Target, protein S100-A8: MLTELEKALNSIIDVYHKYSLIKGNFHAVYRDDLKKLLETECPQYIRKKGADVWFKELDINTDGAVNFQEFLILVIKMGVAAHKKSHEESHKE

Starting binder, a 66-residue minibinder: NPSFSKETTLLIKLIGAIIVIILRENGGKNPKLIKKIKEVLEDLKEVDPELADAVIKEAEEIMKQQ

Predicted complex (target, then binder):
């Protein structure tokens, strides 16, 4: 029986592989594949930064691709941003 | 200094686990990625210090599990 955390991690892994398995190295998301990932999987407040800006930020080892560990940086930033918006929407002072 | 909701608790656990995964798999081999994680945590501290402290404590707790 999977915990909620295990289900969340599996979903994150599945999202990454959807784009890393398109072509070339199966552990790499290239610039054009990251653009597709952002357009399909991410909300506007993430997408508005732009795919080229995100790719430069995430391709930390500068090998021309985003590996899974680098992708997890995006996941952290999305979670924090979603949490912030959730509190703003449910709360007026 | 309130308790976190169930959804926020799951987020804290998820981010904590992610940080540990990144730190363990690099083993000091990728200092740029470690530096990026530190920057992300510093940015979070500025915006939501309560969440940042919870995430850091969760990651530390996971690392103690041996």
């Amino acid at each position: 029986m999977l915990t909620e955390l295990e289900k969340a991690l599996n979903s994150i892994i599945d999202v990454y592989h959807k784009y890393s398995l398109i072509k070339g190295n199966f552990h790499a998301v290239y610039r054009d594949d990251l653009k597709k990932l952002l357009e399909t999987e991410c909300p506007q407040y993430i997408r508005k930064k732009g795919a080229d800006v995100w790719f430069k930020e995430l391709d930390i080892n500068t090998d021309g691709a985003v590996n899974f560990q680098e992708f997890l940086i995006l996941v952290i930033k999305m979670g924090v941003a979603a949490h912030k918006k959730s509190h703003e929407e449910s709360h007026k002072e | 200094n309130p308790s976190f909701s169930k959804e926020t608790t799951l987020l804290i656990k998820l981010i904590g686990a992610i940080i540990v995964i990144i730190l363990r798999e690099n083993g000091g081999k990728n200092p740029k990625l470690i530096k990026k994680i530190k920057e992300v945590l510093e940015d979070l501290k500025e915006v939501d210090p309560e969440l940042a402290d919870a995430v850091i404590k969760e990651a530390e707790e996971i690392m103690k599990q041996q």

The site was a largely hydrophobic, helical surface of the target, running from L5, L9 and I12 across L72, I73, V75 and I76 to V80 and H83. The binder's first helix lay along it, while the second reached target E57, I60, I73 and V80. All structures and binding outcomes here were computed, and none was measured. Substitutions always refer to the binder, and target residues are marked as such.

Taken as a set, N1S+I18L+E25M+K35E appeared to favor binding in the prediction. M25 traded the glutamate's hydrogen bond to target Q69 for packing against target F68 and Q69. L18 kept the isoleucine's partners, target L72, V75 and I76, and binder I21 gained target L72, although binder I37 lost target I73. Positions 1 and 35 made no lasting contact. Broader nonpolar coverage may explain the gain, but no single substitution could be credited. All four were carried forward as the current lead.

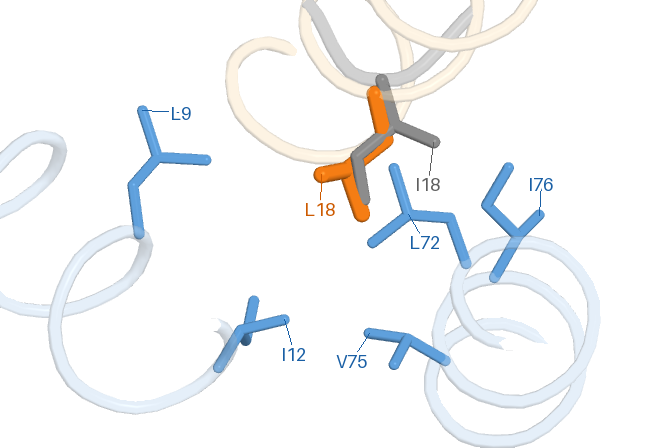
I18L beside target L9, I12, L72, V75 and I76, with the old side chain gray, the new one orange and target residues blue. Dashes in these pictures mark polar contacts in a single prediction; the text goes by what most predictions agree on, which may be fewer bonds.

For K13L+L14I, the predicted binding verdict was strongly unfavorable. L14 had nestled among target L5, L9 and I12, whereas I14 reached only target A8. Position 13 lost its faint contact with target L5, and contacts shifted elsewhere too. Isoleucine branches closer to the backbone than leucine, which may have spoiled the fit.

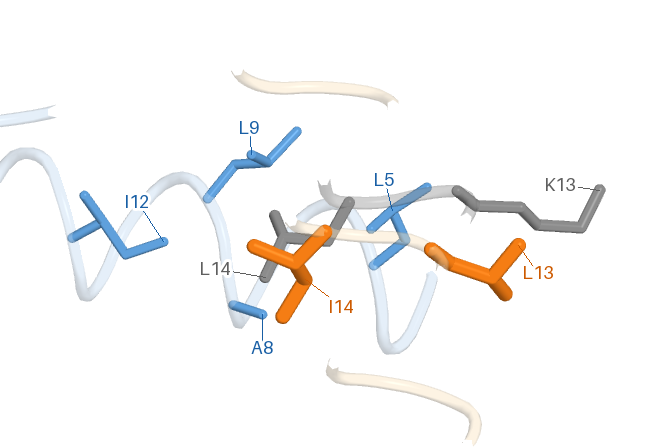
L14I and K13L with target L5, A8, L9 and I12.

The L10V+L11V+K36E+L51A mutant's modelled engagement with the target faded sharply. V10 lost target E4 and L5, V11 kept target G79 but lost H83, and A51 only grazed that histidine. E36 exchanged a salt bridge to target E57 for one to target K77 and lost target I60. The new charge pairing apparently could not offset the lost packing.

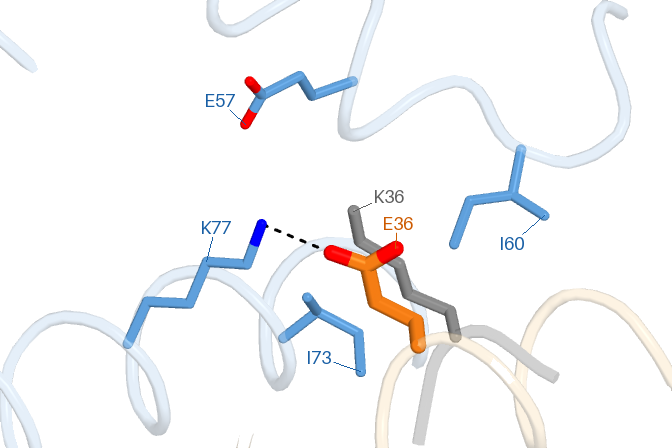
K36E with target E57, I60, I73 and K77.

In silico, L10M+L11S+L18F+L51Y had a predicted affinity far below the current lead's. No reliable bound arrangement emerged, so new contacts could not be read. L11 and L51 had both rested against target H83, and a small polar serine paired with a bulky tyrosine may have fitted poorly there.

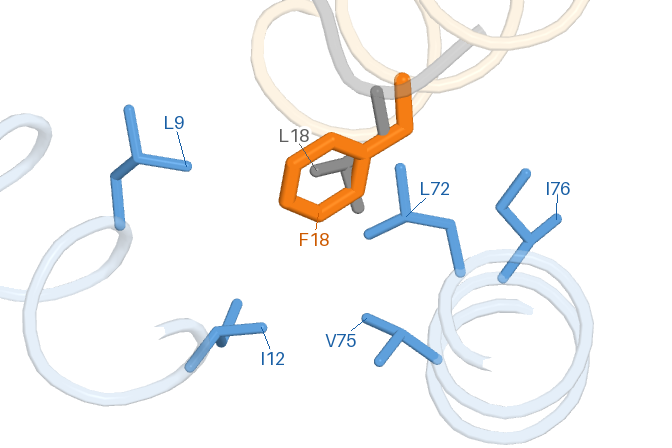
L18F with target L9, I12, L72, V75 and I76.

The affinity prediction for L11S+I15V+I21Q+I22A was a steep decline, with the binder's placement uncertain. The original residues had covered target G79, H83, I76, L72, Q69 and I73. Making all four smaller or more polar probably stripped too much hydrophobic surface from the first helix.

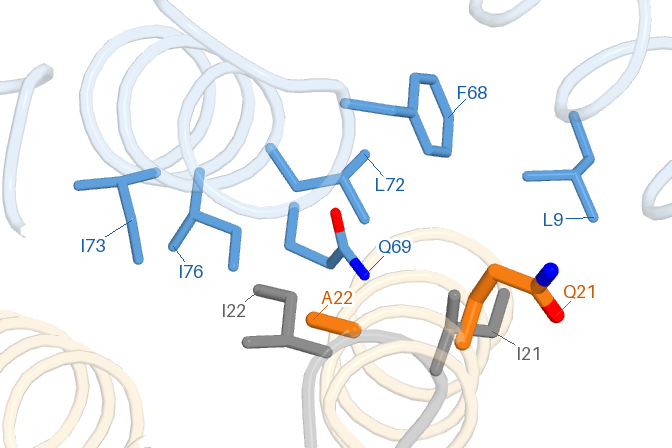
I22A and I21Q with target L9, F68, Q69, L72, I73 and I76.

With I15F+I22V+L33H+I37L, the computed interaction was severely undermined, and the complex could not be modelled with confidence. Binder I22 and L33 had both leaned on target I73, and I15 on target I76. A shorter valine and a polar histidine may have uncovered the former, while phenylalanine may have crowded the latter.

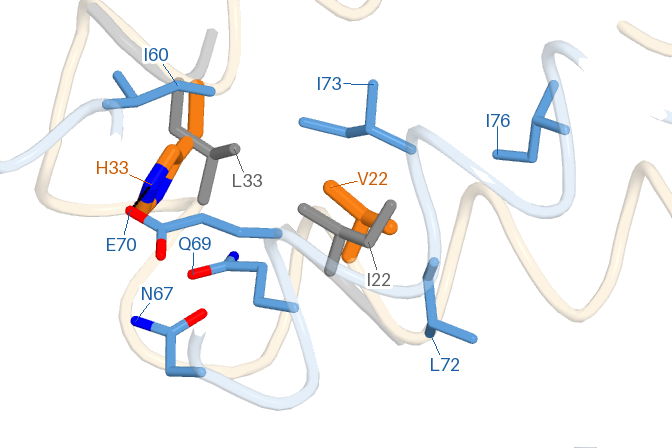
L33H and I22V with target I60, N67, Q69, E70, L72, I73 and I76.

Together, L11E+K13H+L14M+L51K were predicted to disfavor binding heavily, and gave no dependable pose. Charged side chains replaced both leucines against target H83, and the leucine in the target's L5, L9 and I12 patch was also replaced. Burying charges is costly, which offered one plausible explanation.

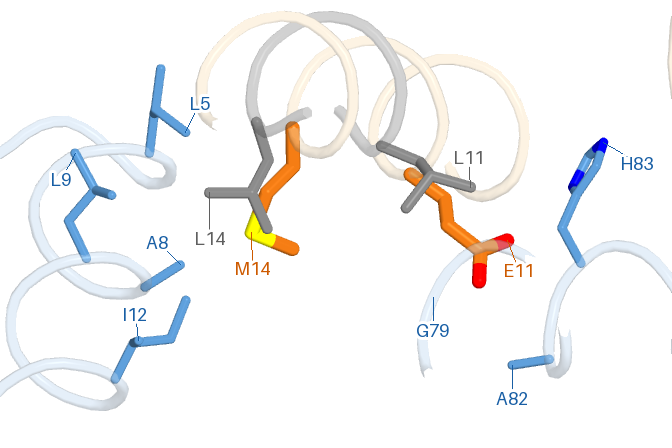
L14M and L11E with target L5, A8, L9, I12, G79, A82 and H83.

Looking at K13W+K32W, the computed verdict was very unfavorable, with no trustworthy docking. The lysines had only brushed target L5 and I60, respectively, so their contacts did not explain a loss this large. Tryptophan's bulk may have been hard to accommodate at the rim.

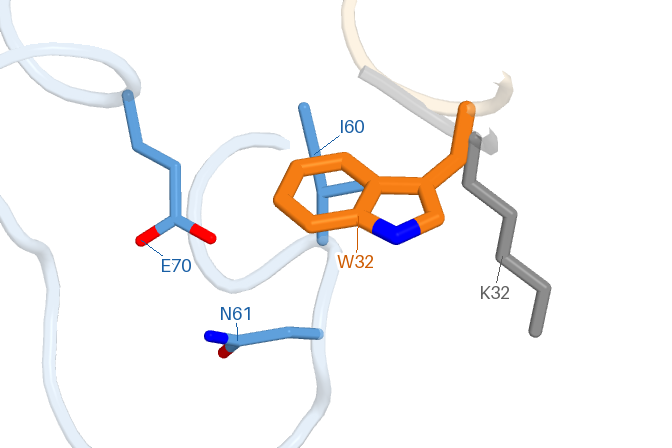
K32W with target I60, N61 and E70.

For L10V+I22F, predicted engagement fell away steeply and the binding mode was unresolved. I22 had fitted against target Q69, L72 and I73, where a rigid ring may have been too large. Valine at 10 had already failed to reach target L5 in an earlier mutant, so either substitution could have been responsible.

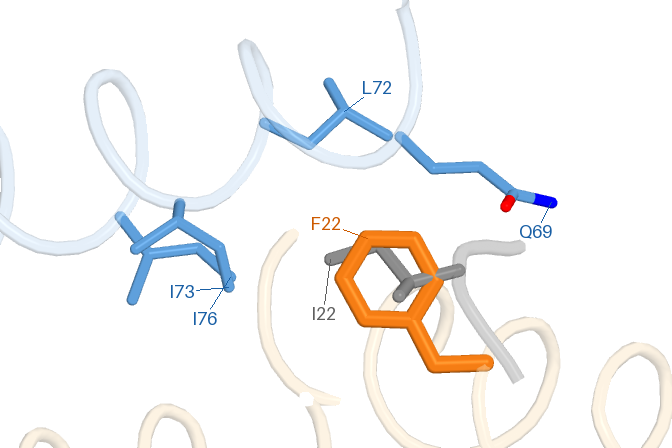
I22F with target Q69, L72, I73 and I76.

The modelled affinity of N30Y+K32I+D48I+L51T dropped far beneath the current lead's, without a credible complex. N30 and K32 had been marginal contacts, but D48 had hydrogen-bonded to target H83, with L51 packed against the same ring. Isoleucine cannot make that side-chain bond and threonine has less reach, so the hold on the histidine probably suffered.

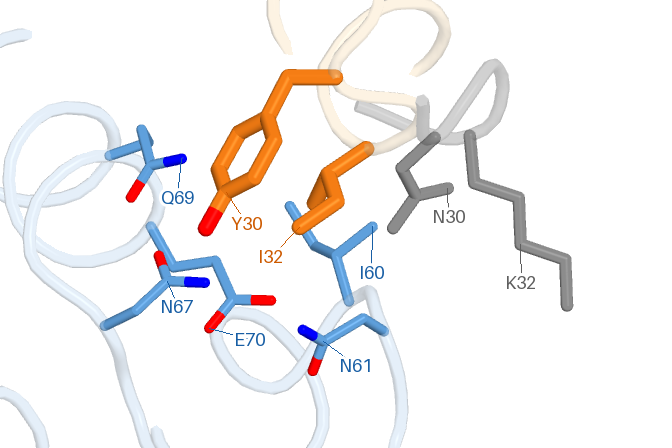
K32I and N30Y, with the mutant laid onto the earlier design's pose, beside target I60, N61, N67, Q69 and E70.

For L14V+L18I+L33H+D48S, the affinity forecast was a large decline, and no bound position was convincing. The replaced residues had spanned the site, from target L5 through L72 and I73 to H83. Valine may have been too short at 14 and histidine too polar at 33. Restoring the starting isoleucine at 18 could not be judged in this company.

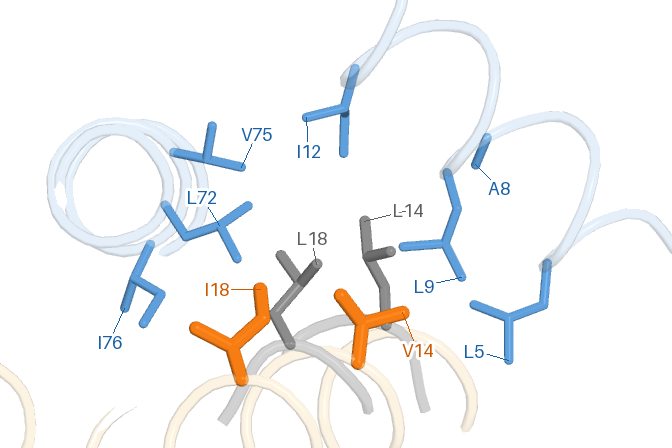
L18I and L14V with target L5, A8, L9, I12, L72, V75 and I76.

With L10R+I19V, the predicted interaction was badly weakened. L10 had packed against target E4 and L5, but R10 held neither, despite the chance of a salt bridge with the glutamate. Binder L14 also lost target L9. Position 19 only skimmed target I76 before and after, which pointed to the arginine as the likelier cause.

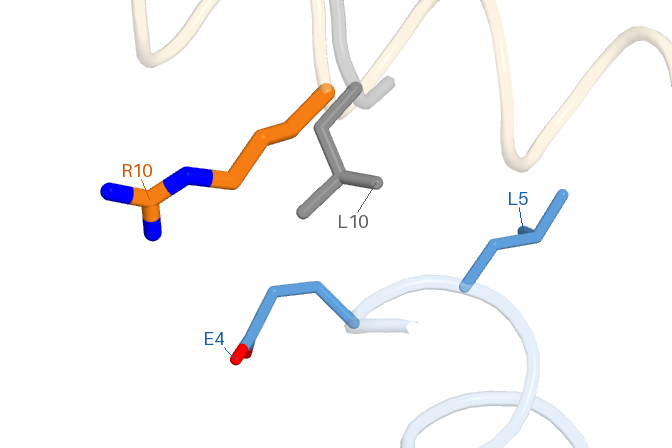
L10R with target E4 and L5.

As a pair, L14M+M25Y appeared strongly to disfavor binding in the model, which could not place the binder reliably. Flexible methionine may have filled the target's L5, L9 and I12 patch less snugly than leucine. Tyrosine, for its part, may have been too rigid for the spot M25 occupied against target F68 and Q69.

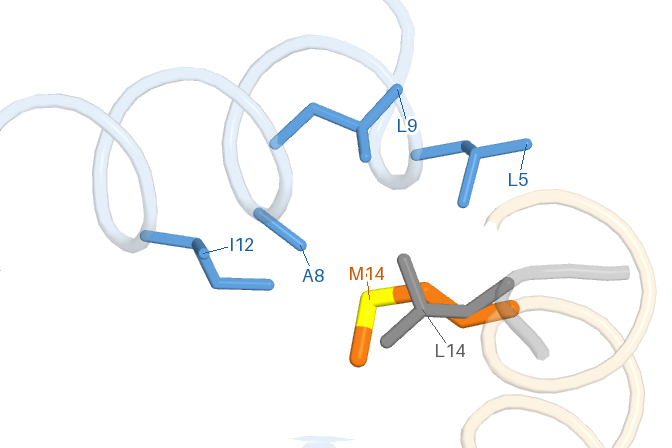
L14M with target L5, A8, L9 and I12.

The predicted verdict on L10M+L18F+L44I+L51M was unfavorable, though not drastically so. M10, I44 and M51 kept their predecessors' partners. F18 retained target L72, V75 and I76 and extended to target L9 and I12, while binder L14 lost target I12 and binder K13 settled against target L5. The ring may have competed with L14 for space, so its wider reach was not necessarily a better fit.

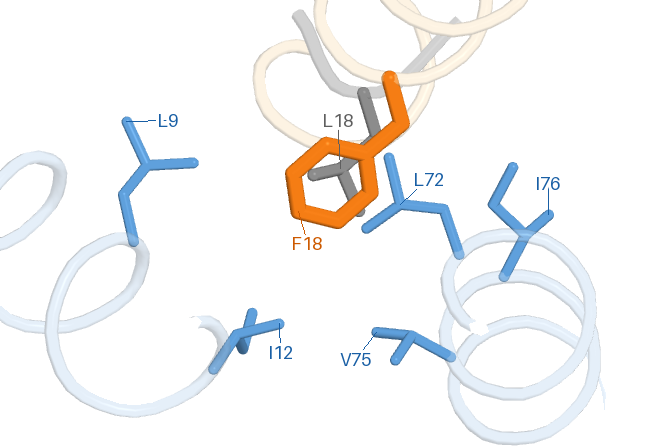
L18F with target L9, I12, L72, V75 and I76.

The G16A+V47I mutant's computed engagement with the target intensified. I47 packed against target K84 as valine had, position 16 still made no lasting contact, and binder I15 lost target I76, so the contacts did not explain the gain. Alanine favors a helix more than glycine does, and isoleucine may have covered more of the lysine's nonpolar stem. Both substitutions were kept in the current lead.

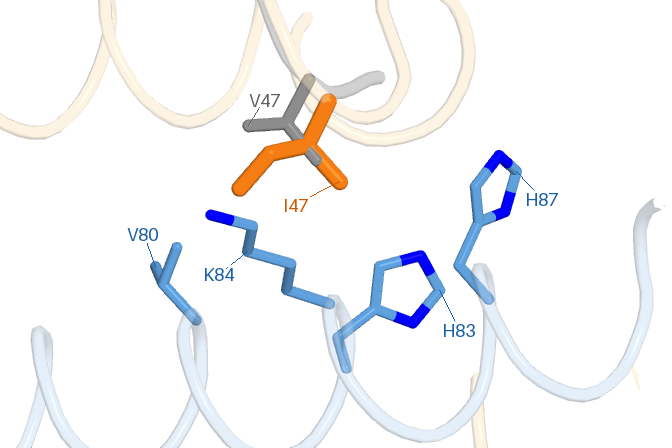
V47I with target V80, H83, K84 and H87.

In silico, L18F+N26L+L44M+D48L fell far short of the current lead in predicted affinity, and its pose was unreliable. Leucine at 48 could not preserve the hydrogen bond to target H83. That loss may have compounded crowding at 18 and altered packing on target V80 at 44. N26 had scarcely met target Q69.

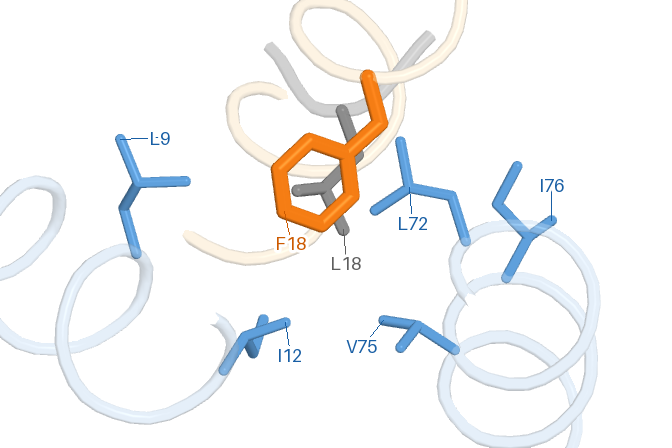
L18F with target L9, I12, L72, V75 and I76.

The expected affinity of L11A+L18F+K36S+I47V showed a major decline, with no well-defined complex. Alanine offered little to target G79 and H83, and serine could not replace the lysine's salt bridge to target E57 or its packing on target I60 and I73. These losses probably outweighed any relief from removing a positive charge near target K77.

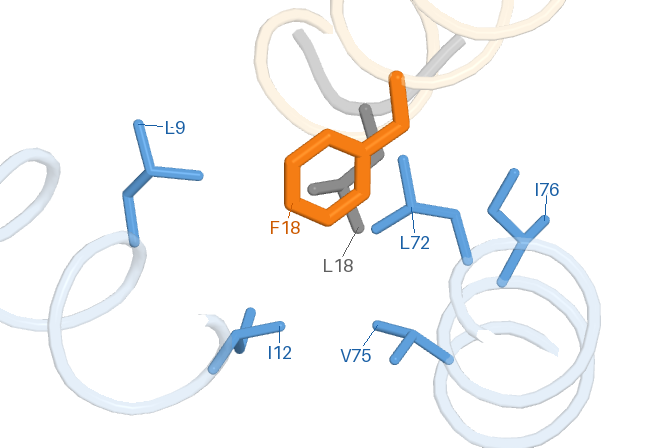
L18F with target L9, I12, L72, V75 and I76.

With I47E+L51N, the modelled interaction was greatly undermined. E47 still lay against target K84 but formed no salt bridge, and N51 lost target H83. Binder K32 also let go of target I60, and new packing by binder I15, I37 and V40 did not compensate. This end of the site seemed to prefer nonpolar side chains at 47 and 51.

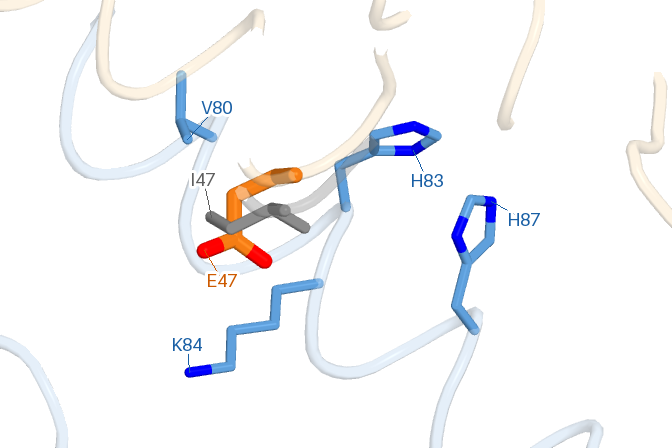
I47E with target V80, H83, K84 and H87.

The best design overall carried N1S+G16A+I18L+E25M+K35E+V47I. It was predicted to bind far better than the starting binder, with a confidently modelled interface.

Final binder: SPSFSKETTLLIKLIAALIVIILRMNGGKNPKLIEKIKEVLEDLKEIDPELADAVIKEAEEIMKQQ

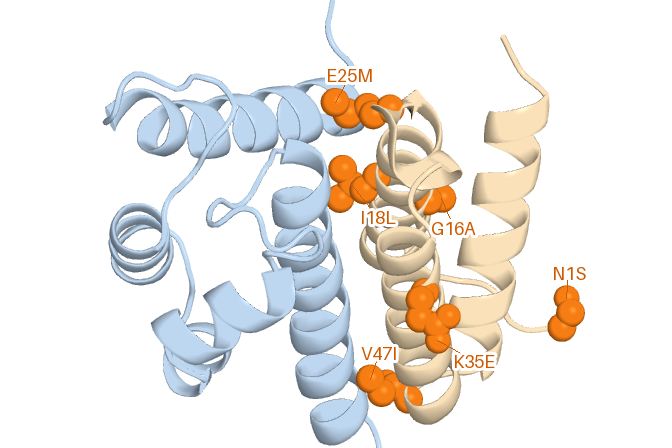
The whole final complex, with the target pale blue, the binder pale orange and side chains that differ from the start as orange spheres.

The predictions favored a continuous strip of medium-sized aliphatic side chains on the binder's first helix. L10 and L14 covered the patch around target L5, L11 met target G79 and H83, L18, I21 and I22 surrounded target L72, and M25 reached target F68 and Q69. Beyond that helix, the favored design placed L33 on target I73, L44 on target V80, I47 on target K84 and L51 on target H83. Two polar anchors completed it, K36 pairing with target E57 and D48 hydrogen-bonding to target H83. Alanine at 16 accompanied a gain without a contact of its own.

Since every mutant combined substitutions, these preferences were inferences. The predictions argued against shortening the contact leucines or making them polar or charged, against replacing L14 even with a similar residue, and against giving up either anchor. Every mutant that introduced an aromatic ring also fared worse in the models, which favored close-fitting nonpolar side chains over added bulk.